# Nanobody substitutions against a DUF5615 domain-containing protein

The target is a DUF5615 domain-containing protein from Cyanophyceae.

Target sequence: MKIRFQADSDLNQAIVTGILRREPTVDFQTSNVANLSGLSDLEVLTFVARESRVLVSHDQRTMPRYFAEFVVTQTSPSVIIVLQSLSIGEAINSLIKIWQTSEAENWVNRIAYLPI

Starting nanobody, numbered sequentially along the chain: QVQLVESGGGLVQAGGSLRLSCAASGSTFTNPPSGWYRQAPGKERELVAAIFGSEGTKYYADSVKGRFTISRDNAKNTVYLQMNSLKPEDTAVYYCAAFILSLGQLYWGQGTQVTVSS

Computed backbone of the complex, before any changes:
Amino acid sequence: MKIRFQADSDLNQAIVTGILRREPTVDFQTSNVANLSGLSDLEVLTFVARESRVLVSHDQRTMPRYFAEFVVTQTSPSVIIVLQSLSIGEAINSLIKIWQTSEAENWVNRIAYLPI
Amino acid sequence: QVQLVESGGGLVQAGGSLRLSCAASGSTFTNPPSGWYRQAPGKERELVAAIFGSEGTKYYADSVKGRFTISRDNAKNTVYLQMNSLKPEDTAVYYCAAFILSLGQLYWGQGTQVTVSS
């Protein structure tokens, strides 16, 4: 199955819009549509697990720890951390490449960082 | 290379006790979130207990509360499951799991058999 993405509330929206402009068939849900504002990291992880979406976030500070604890007790469709130092264009390229070259089934209980 | 190795399983009579150990080898890890699962024949693997964070916050399945205790010894890089008042329904293969953040993945041990006779 193709990966379905979820933008965390802190993800730069230019990344989401840039991906959809280049690849309109990507299923990339915005944080506004999912109503993620104000949710804790654990609540966000619970939401994306229920929705079978890979979370894309800029939160390298607290999300990794909460994710590590989450996956010991629950299955997660994984998290991708986009470091703030990565340009919007490079983030778009990397996420499109992940979408093109991997499947949702390859993203179970993993955390990955961009740039690789 | 990270390996998780369970030990301490065996055959025990109902009401008895066992202590399972899960030793991580190949590297030293600081307080990785860890847990114990079990799988009985024909059933899905189920979470039994977990231990999180440097403060050692613990979770237990309802079926084992008050009978099982999870703990860890960071100096030995080992997680334990003390199982008291064992019942035949506790019979299963017990697996440890730990999330190694630097590798971004959840790791599993090979499992250790626990058999509780009535």

All structures here, and the binding outcomes drawn from them, are computed rather than measured.

## 1. P33R + G104H

The binder's P33, in CDR1, rests against target A68 and E69, while G104, in CDR3, shares a backbone hydrogen bond with target I111. Does P33R + G104H cost any predicted binding?

Prediction: Yes, a great deal, so the starting design remains the parent. The variant has no reliable pose. Both sites may be short of room, but their effects cannot be separated.

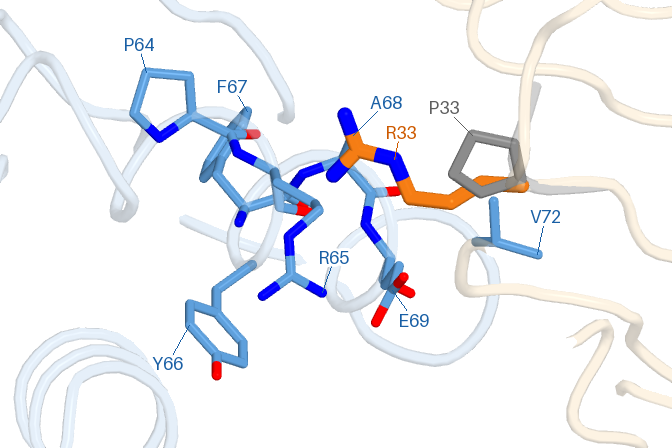
P33R overlaid on the parent's pose near target A68 and E69, with the old side chain gray, the new one orange and target residues blue. These views use one predicted model apiece and draw its polar contacts as dashes; the discussion ignores those that don't recur across predictions.

## 2. A50W

A50, in the binder's CDR2, only grazes target V72 and T73. How is predicted binding affected by A50W?

Prediction: Very negatively. W50 lies against target V72. Binder L47 moves from target T73 to V72, and binder L101 gains contact with target R65 and a backbone hydrogen bond to Y113. However, binder P33 loses target E69 and binder F52 loses target T73. The bulky indole probably pushes its neighbors out of their fit.

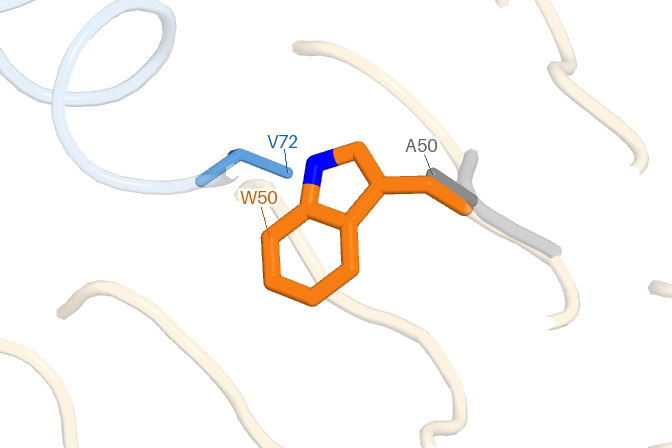
A50W beside target V72, with the parent overlaid on the new pose.

## 3. G104A + L106F

In the binder's CDR3, G104 bonds to the backbone of target I111, and L106 covers target V71 and V72. Claim: G104A + L106F is predicted to bind better than the parent. Agree or disagree?

Prediction: Disagree; it binds far worse. F106 keeps leucine's partners, while A104 touches target I111 without the hydrogen bond. The missing bond, the larger ring or both could be responsible.

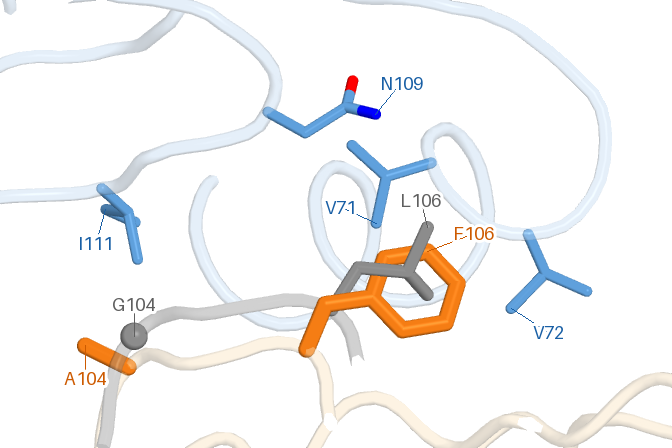
G104A + L106F with target V71, V72, N109 and I111.

## 4. P33K + L106W

Binder P33 meets target A68 and E69, and binder L106 meets V71 and V72 farther along the target's helical surface. What is the expected binding outcome of P33K + L106W?

Prediction: A large reduction. No dependable complex emerges. Lysine gives up proline's rigidity and tryptophan adds bulk, and either might spoil the fit.

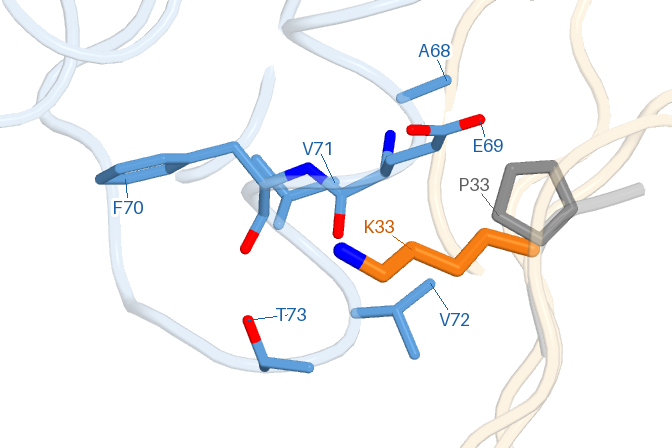
P33K placed on the parent's pose, with target residues A68 through T73.

## 5. F99Y

F99, in the binder's CDR3, nestles among target F67, A68, V71 and I111. What does F99Y do to modelled binding?

Prediction: It severely impairs binding, leaving the pose uncertain. Tyrosine adds only a hydroxyl, which suggests that this nonpolar patch lacks the space or hydrogen-bond partner to accommodate one.

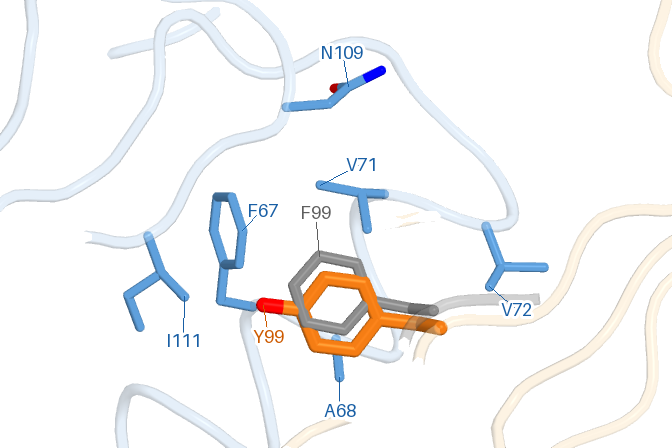
F99Y among target F67, A68, V71 and I111.

## 6. G35L

G35, in the binder's CDR1, makes faint contact with target V72. If the parent acquires G35L, which way is binding expected to move?

Prediction: Sharply downward, most likely. The binder cannot be placed with confidence. Having no side chain, glycine may leave clearance for the target helix that leucine takes away.

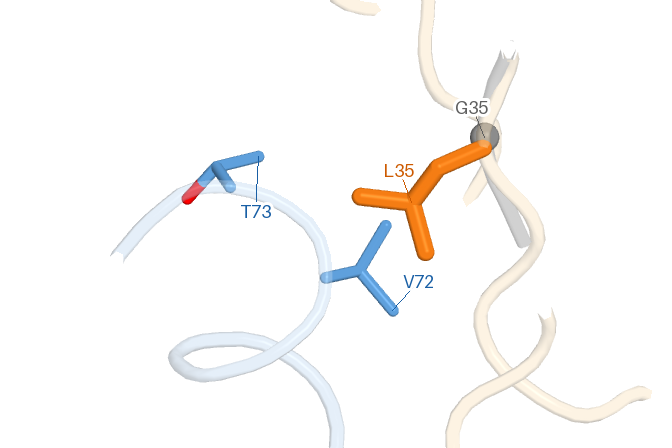
G35L superimposed on the parent's pose beside target V72 and T73.

## 7. P33W + G104M

Binder P33 touches target A68 and E69, and binder G104 pairs with the backbone of target I111. Does P33W + G104M cost anything in predicted binding?

Prediction: Yes, the loss is large, and no trustworthy pose remains. Hydrophobic replacements fail here just as the polar pair does, hinting that size or backbone shape matters more than polarity.

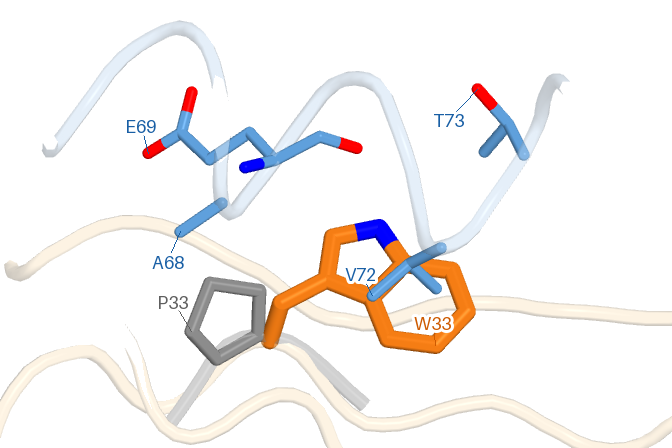
P33W on the parent's pose, facing target A68, E69, V72 and T73.

## 8. P32D

P32, in the binder's CDR1, has no consistent contact with the target. How does P32D affect computed binding?

Prediction: It doesn't, really, and the parent is kept. D32 brushes target R65, while binder L101 trades target P64 for A68. The opposite charges may meet too loosely to help.

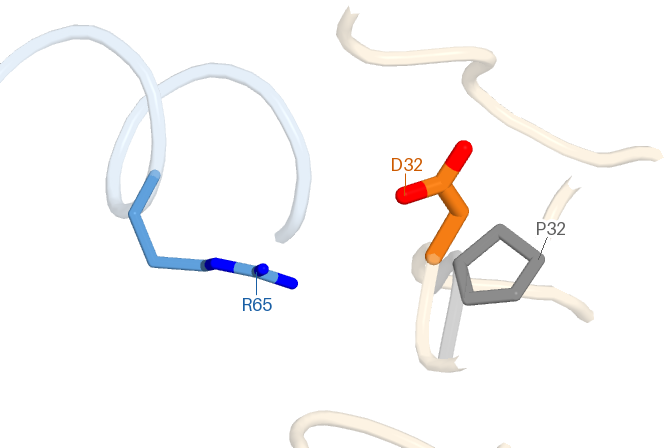
P32D near target R65.

## 9. S34Y + G104I

The binder's S34, in CDR1, lightly touches target V72, and its G104 hydrogen-bonds to target I111. Claim: S34Y + G104I beats the parent in predicted binding. Agree or disagree?

Prediction: Disagree; it binds much worse, with no settled pose. Branched isoleucine could hinder the backbone pairing, or tyrosine could crowd CDR1.

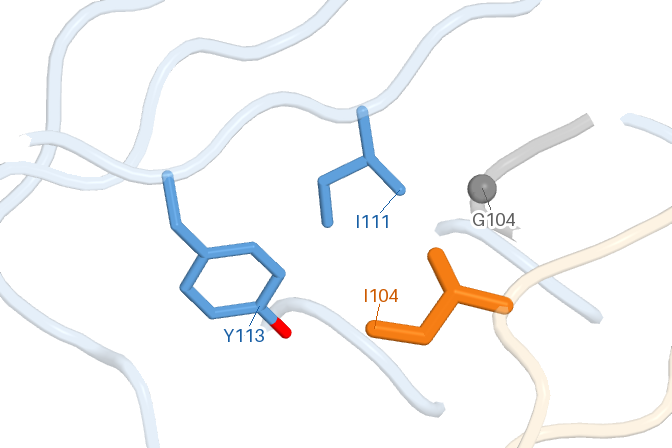
G104I beside target I111 and Y113.

## 10. L101F

L101, in the binder's CDR3, leans on target P64. What is the predicted binding outcome of L101F?

Prediction: An improvement, and this variant becomes the parent. F101 lies against target R65 and A68 instead. Its flat ring plausibly covers the alanine methyl and the nonpolar stretch of arginine better than leucine can.

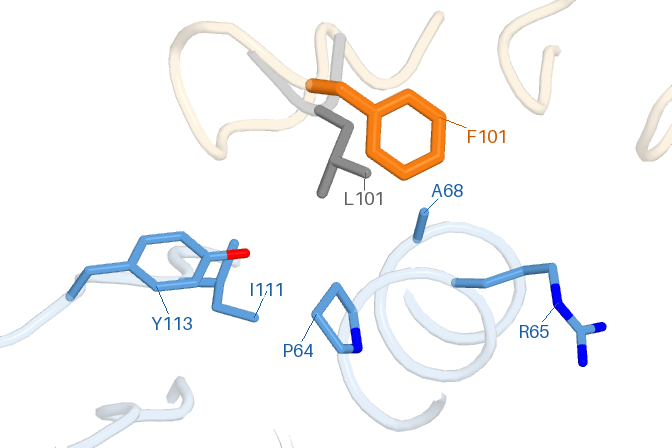
L101F with target P64, R65, A68, I111 and Y113.

## 11. G35P + F99G

Binder G35 skims target V72, while binder F99 contacts target F67, A68, V71 and I111. What does G35P + F99G do to expected binding?

Prediction: It greatly impairs binding. No reliable arrangement is found. Glycine removes the ring that spans the target's helix and strand, and proline may distort the binder's backbone; either could be enough.

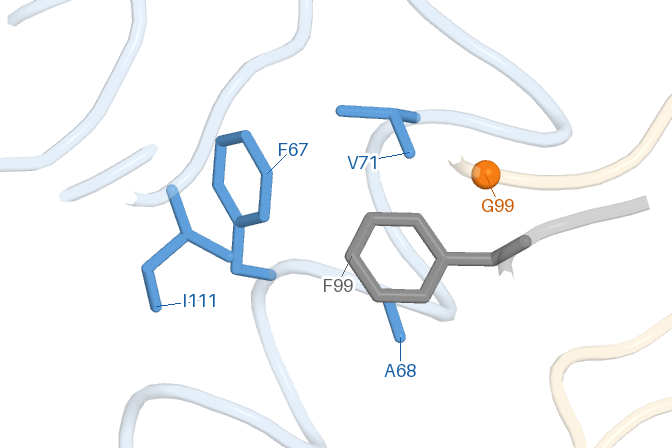
F99G overlaid on the parent's pose among target F67, A68, V71 and I111.

## 12. S34A + F101Y

Binder S34 just reaches target V72, and binder F101 rests on target R65 and A68. If the parent acquires S34A + F101Y, which way does predicted binding move?

Prediction: Upward, most likely, and both substitutions pass into the parent. A34 still grazes target V72, and Y101 sits on target A68. The contacts do not explain the gain, and neither substitution can take sole credit.

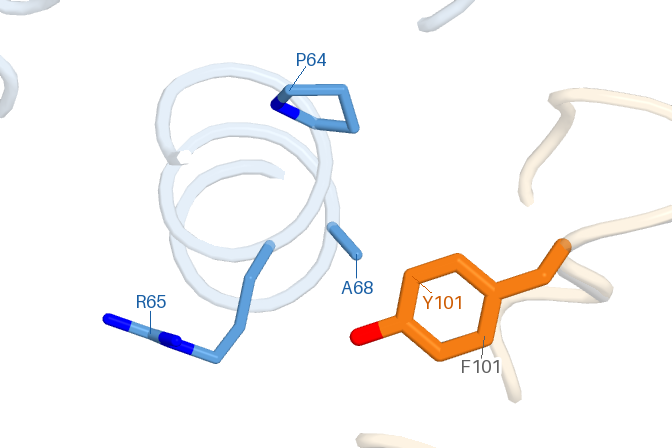
F101Y near target P64, R65 and A68.

## 13. P33F + F52H

Binder P33 meets target A68 and E69, while F52, in CDR2, lies across target E69, V72 and T73. Does P33F + F52H carry a cost in modelled binding?

Prediction: Yes, a heavy one, and the pose is unresolved. Replacing proline with something larger again accompanies a loss, though the more polar histidine may also cover target V72 poorly.

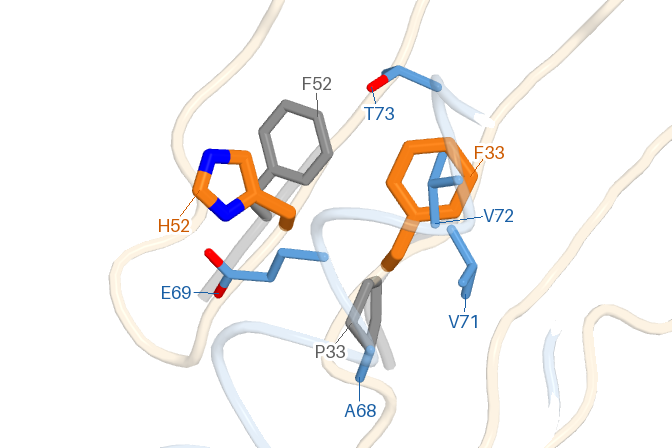
P33F + F52H on the parent's pose, with target A68, E69, V72 and T73.

## 14. A50T

Binder A50 has only marginal contact with target V72 and T73. How is predicted binding affected by A50T?

Prediction: Positively, and A50T joins the parent. T50 touches the same residues just as lightly, and binder L47 and F52 both lose target T73, so the contacts offer no clear explanation. The site may have room for a modest enlargement, though not for tryptophan.

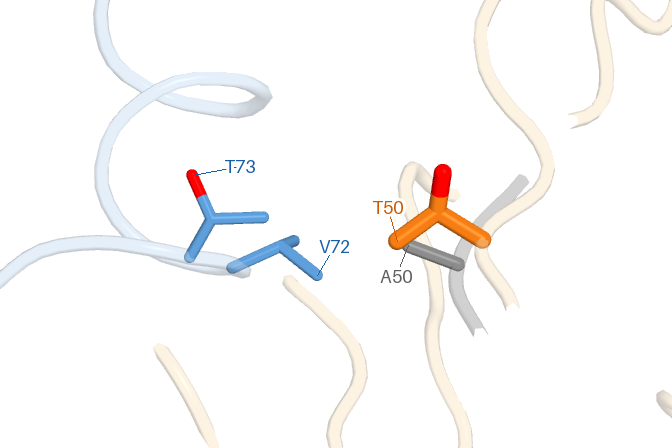
A50T beside target V72 and T73.

## 15. L106Y

In the current parent, binder L106 contacts target V71, V72 and the loop residue N109, with which it also shares a backbone hydrogen bond. Claim: L106Y is expected to bind better than the parent. Agree or disagree?

Prediction: Disagree; it binds far worse. Y106 loses target N109, lies on target A68, V71 and V72, and hydrogen-bonds to the A68 backbone. The pose shifts: binder L47 reaches target V72, and binder Y101 gains target P64 and a backbone hydrogen bond to Y113.

Meanwhile, framework Y37 loses its hydrogen bond to the target's V72 backbone, binder P33 leaves target E69, and binder F99 leaves target V71. The longer side chain seems to win new contacts by displacing more useful ones.

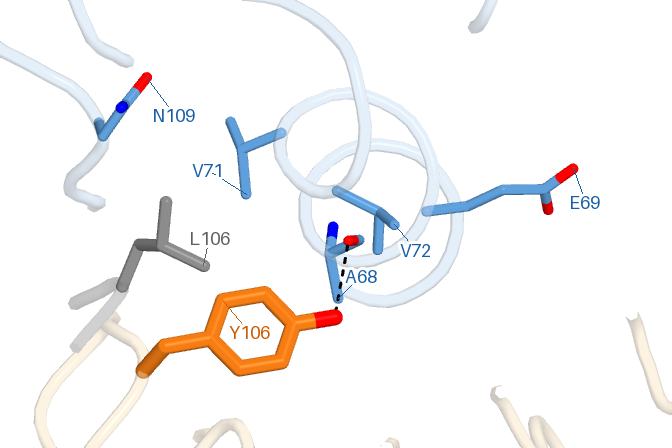
L106Y with target A68, E69, V71, V72 and N109.

## 16. L106M

Binder L106 fits against target V71 and V72 and pairs with target N109. What is the computed binding outcome of L106M?

Prediction: A large reduction. M106 keeps both target valines but loses the packing and hydrogen bond with N109. Hydrophobicity alone appears insufficient; leucine's branched shape may help hold the backbone in position.

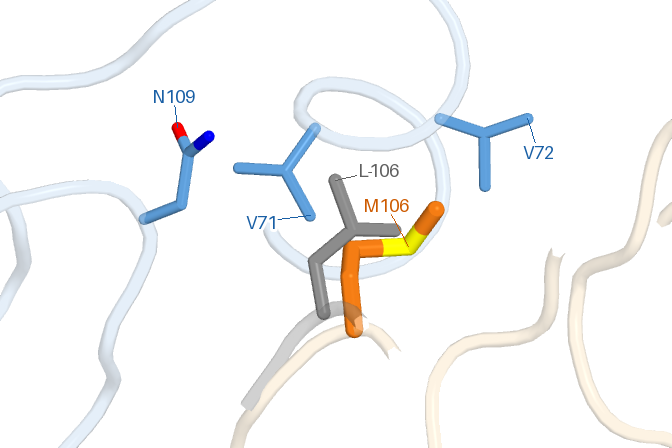
L106M beside target V71, V72 and N109.

## 17. L106V

Binder L106 spans target V71, V72 and N109. What does the shorter side chain of L106V do to predicted binding?

Prediction: It impairs binding, though less than tyrosine or methionine does. V106 still touches target V71 and N109 but loses V72 and the backbone hydrogen bond, while binder L47 regains target T73. Valine probably lacks the reach to fill the site.

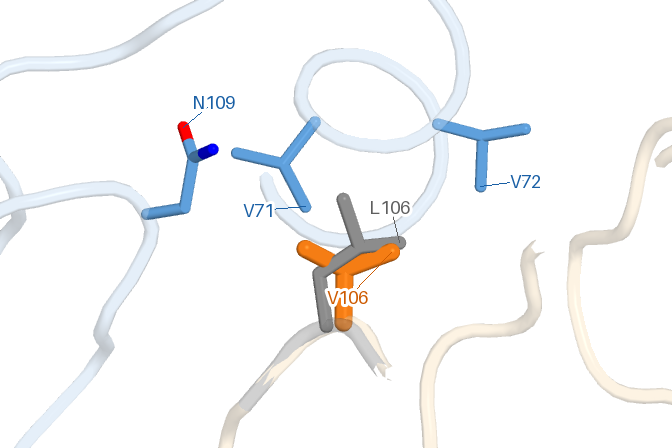
L106V facing target V71, V72 and N109.

## 18. G53A + L106F

G53, in the binder's CDR2, brushes target R65 and E69, and binder L106 contacts target V71, V72 and N109. If the parent acquires G53A + L106F, where is binding expected to go?

Prediction: Steeply downward, most likely, with no credible pose. This fits the poor showing of other rings at binder position 106, although G53A may contribute.

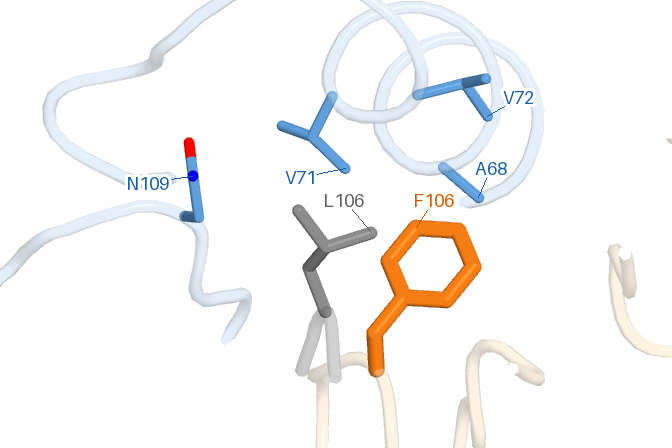
L106F with target A68, V71, V72 and N109.

## 19. E55S + F99L

E55, in the binder's CDR2, forms a salt bridge with target R65, and binder F99 sits among target F67, A68, V71 and I111. Does E55S + F99L cost any predicted binding?

Prediction: Yes, much is lost, and the binder's placement is uncertain. Serine cannot form the salt bridge and leucine offers less surface than phenylalanine, so either may account for the drop.

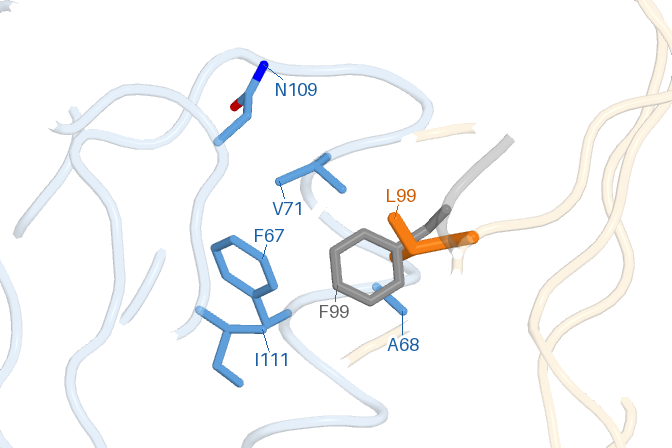
F99L among target F67, A68, V71, N109 and I111.

## What this target wants from a binder

The best design carries S34A + A50T + L101Y. It has a confidently modelled interface and is predicted to bind far better than the start.

Final sequence: QVQLVESGGGLVQAGGSLRLSCAASGSTFTNPPAGWYRQAPGKERELVATIFGSEGTKYYADSVKGRFTISRDNAKNTVYLQMNSLKPEDTAVYYCAAFIYSLGQLYWGQGTQVTVSS

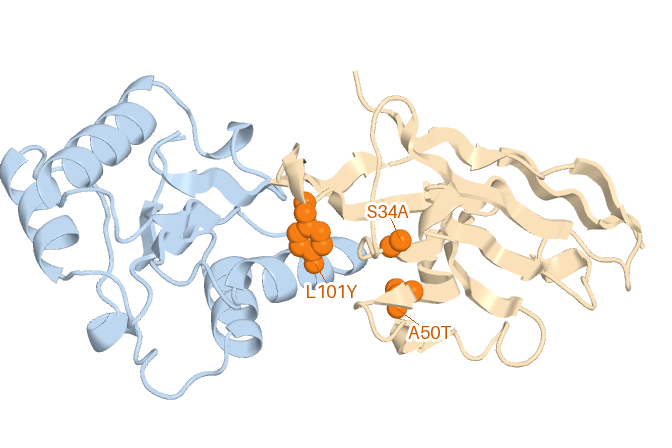
The final complex, with the target pale blue, the binder pale orange and side chains that differ from the start as orange spheres.

The predictions favor a close, mostly nonpolar fit over the target's helical surface around A68, V71 and V72. On the binder, that means phenylalanine at 99, without an added hydroxyl, and leucine at 106, where shorter, unbranched and aromatic alternatives all fall short. An aromatic ring suits position 101, and in the final complex this tyrosine covers target R65 and A68. Binder P33 and F52 complete the cover, although neither is varied alone.

Polar contacts surround this core. Binder Y37 hydrogen-bonds to the backbone of target V72, and binder E55 pairs with target R65. In CDR3, the backbones of G104 and L106 bond to target I111 and N109 respectively, with binder Q105 resting on target R110 between them.

Where the binder only grazes target V72, the predictions favor small residues: alanine at 34, glycine at 35 and threonine at 50. They disfavor bulk at 35 and 50 and the tested replacements of F99 and L106. On the weaker evidence of paired substitutions, they also favor leaving binder P33 and G104 as they are.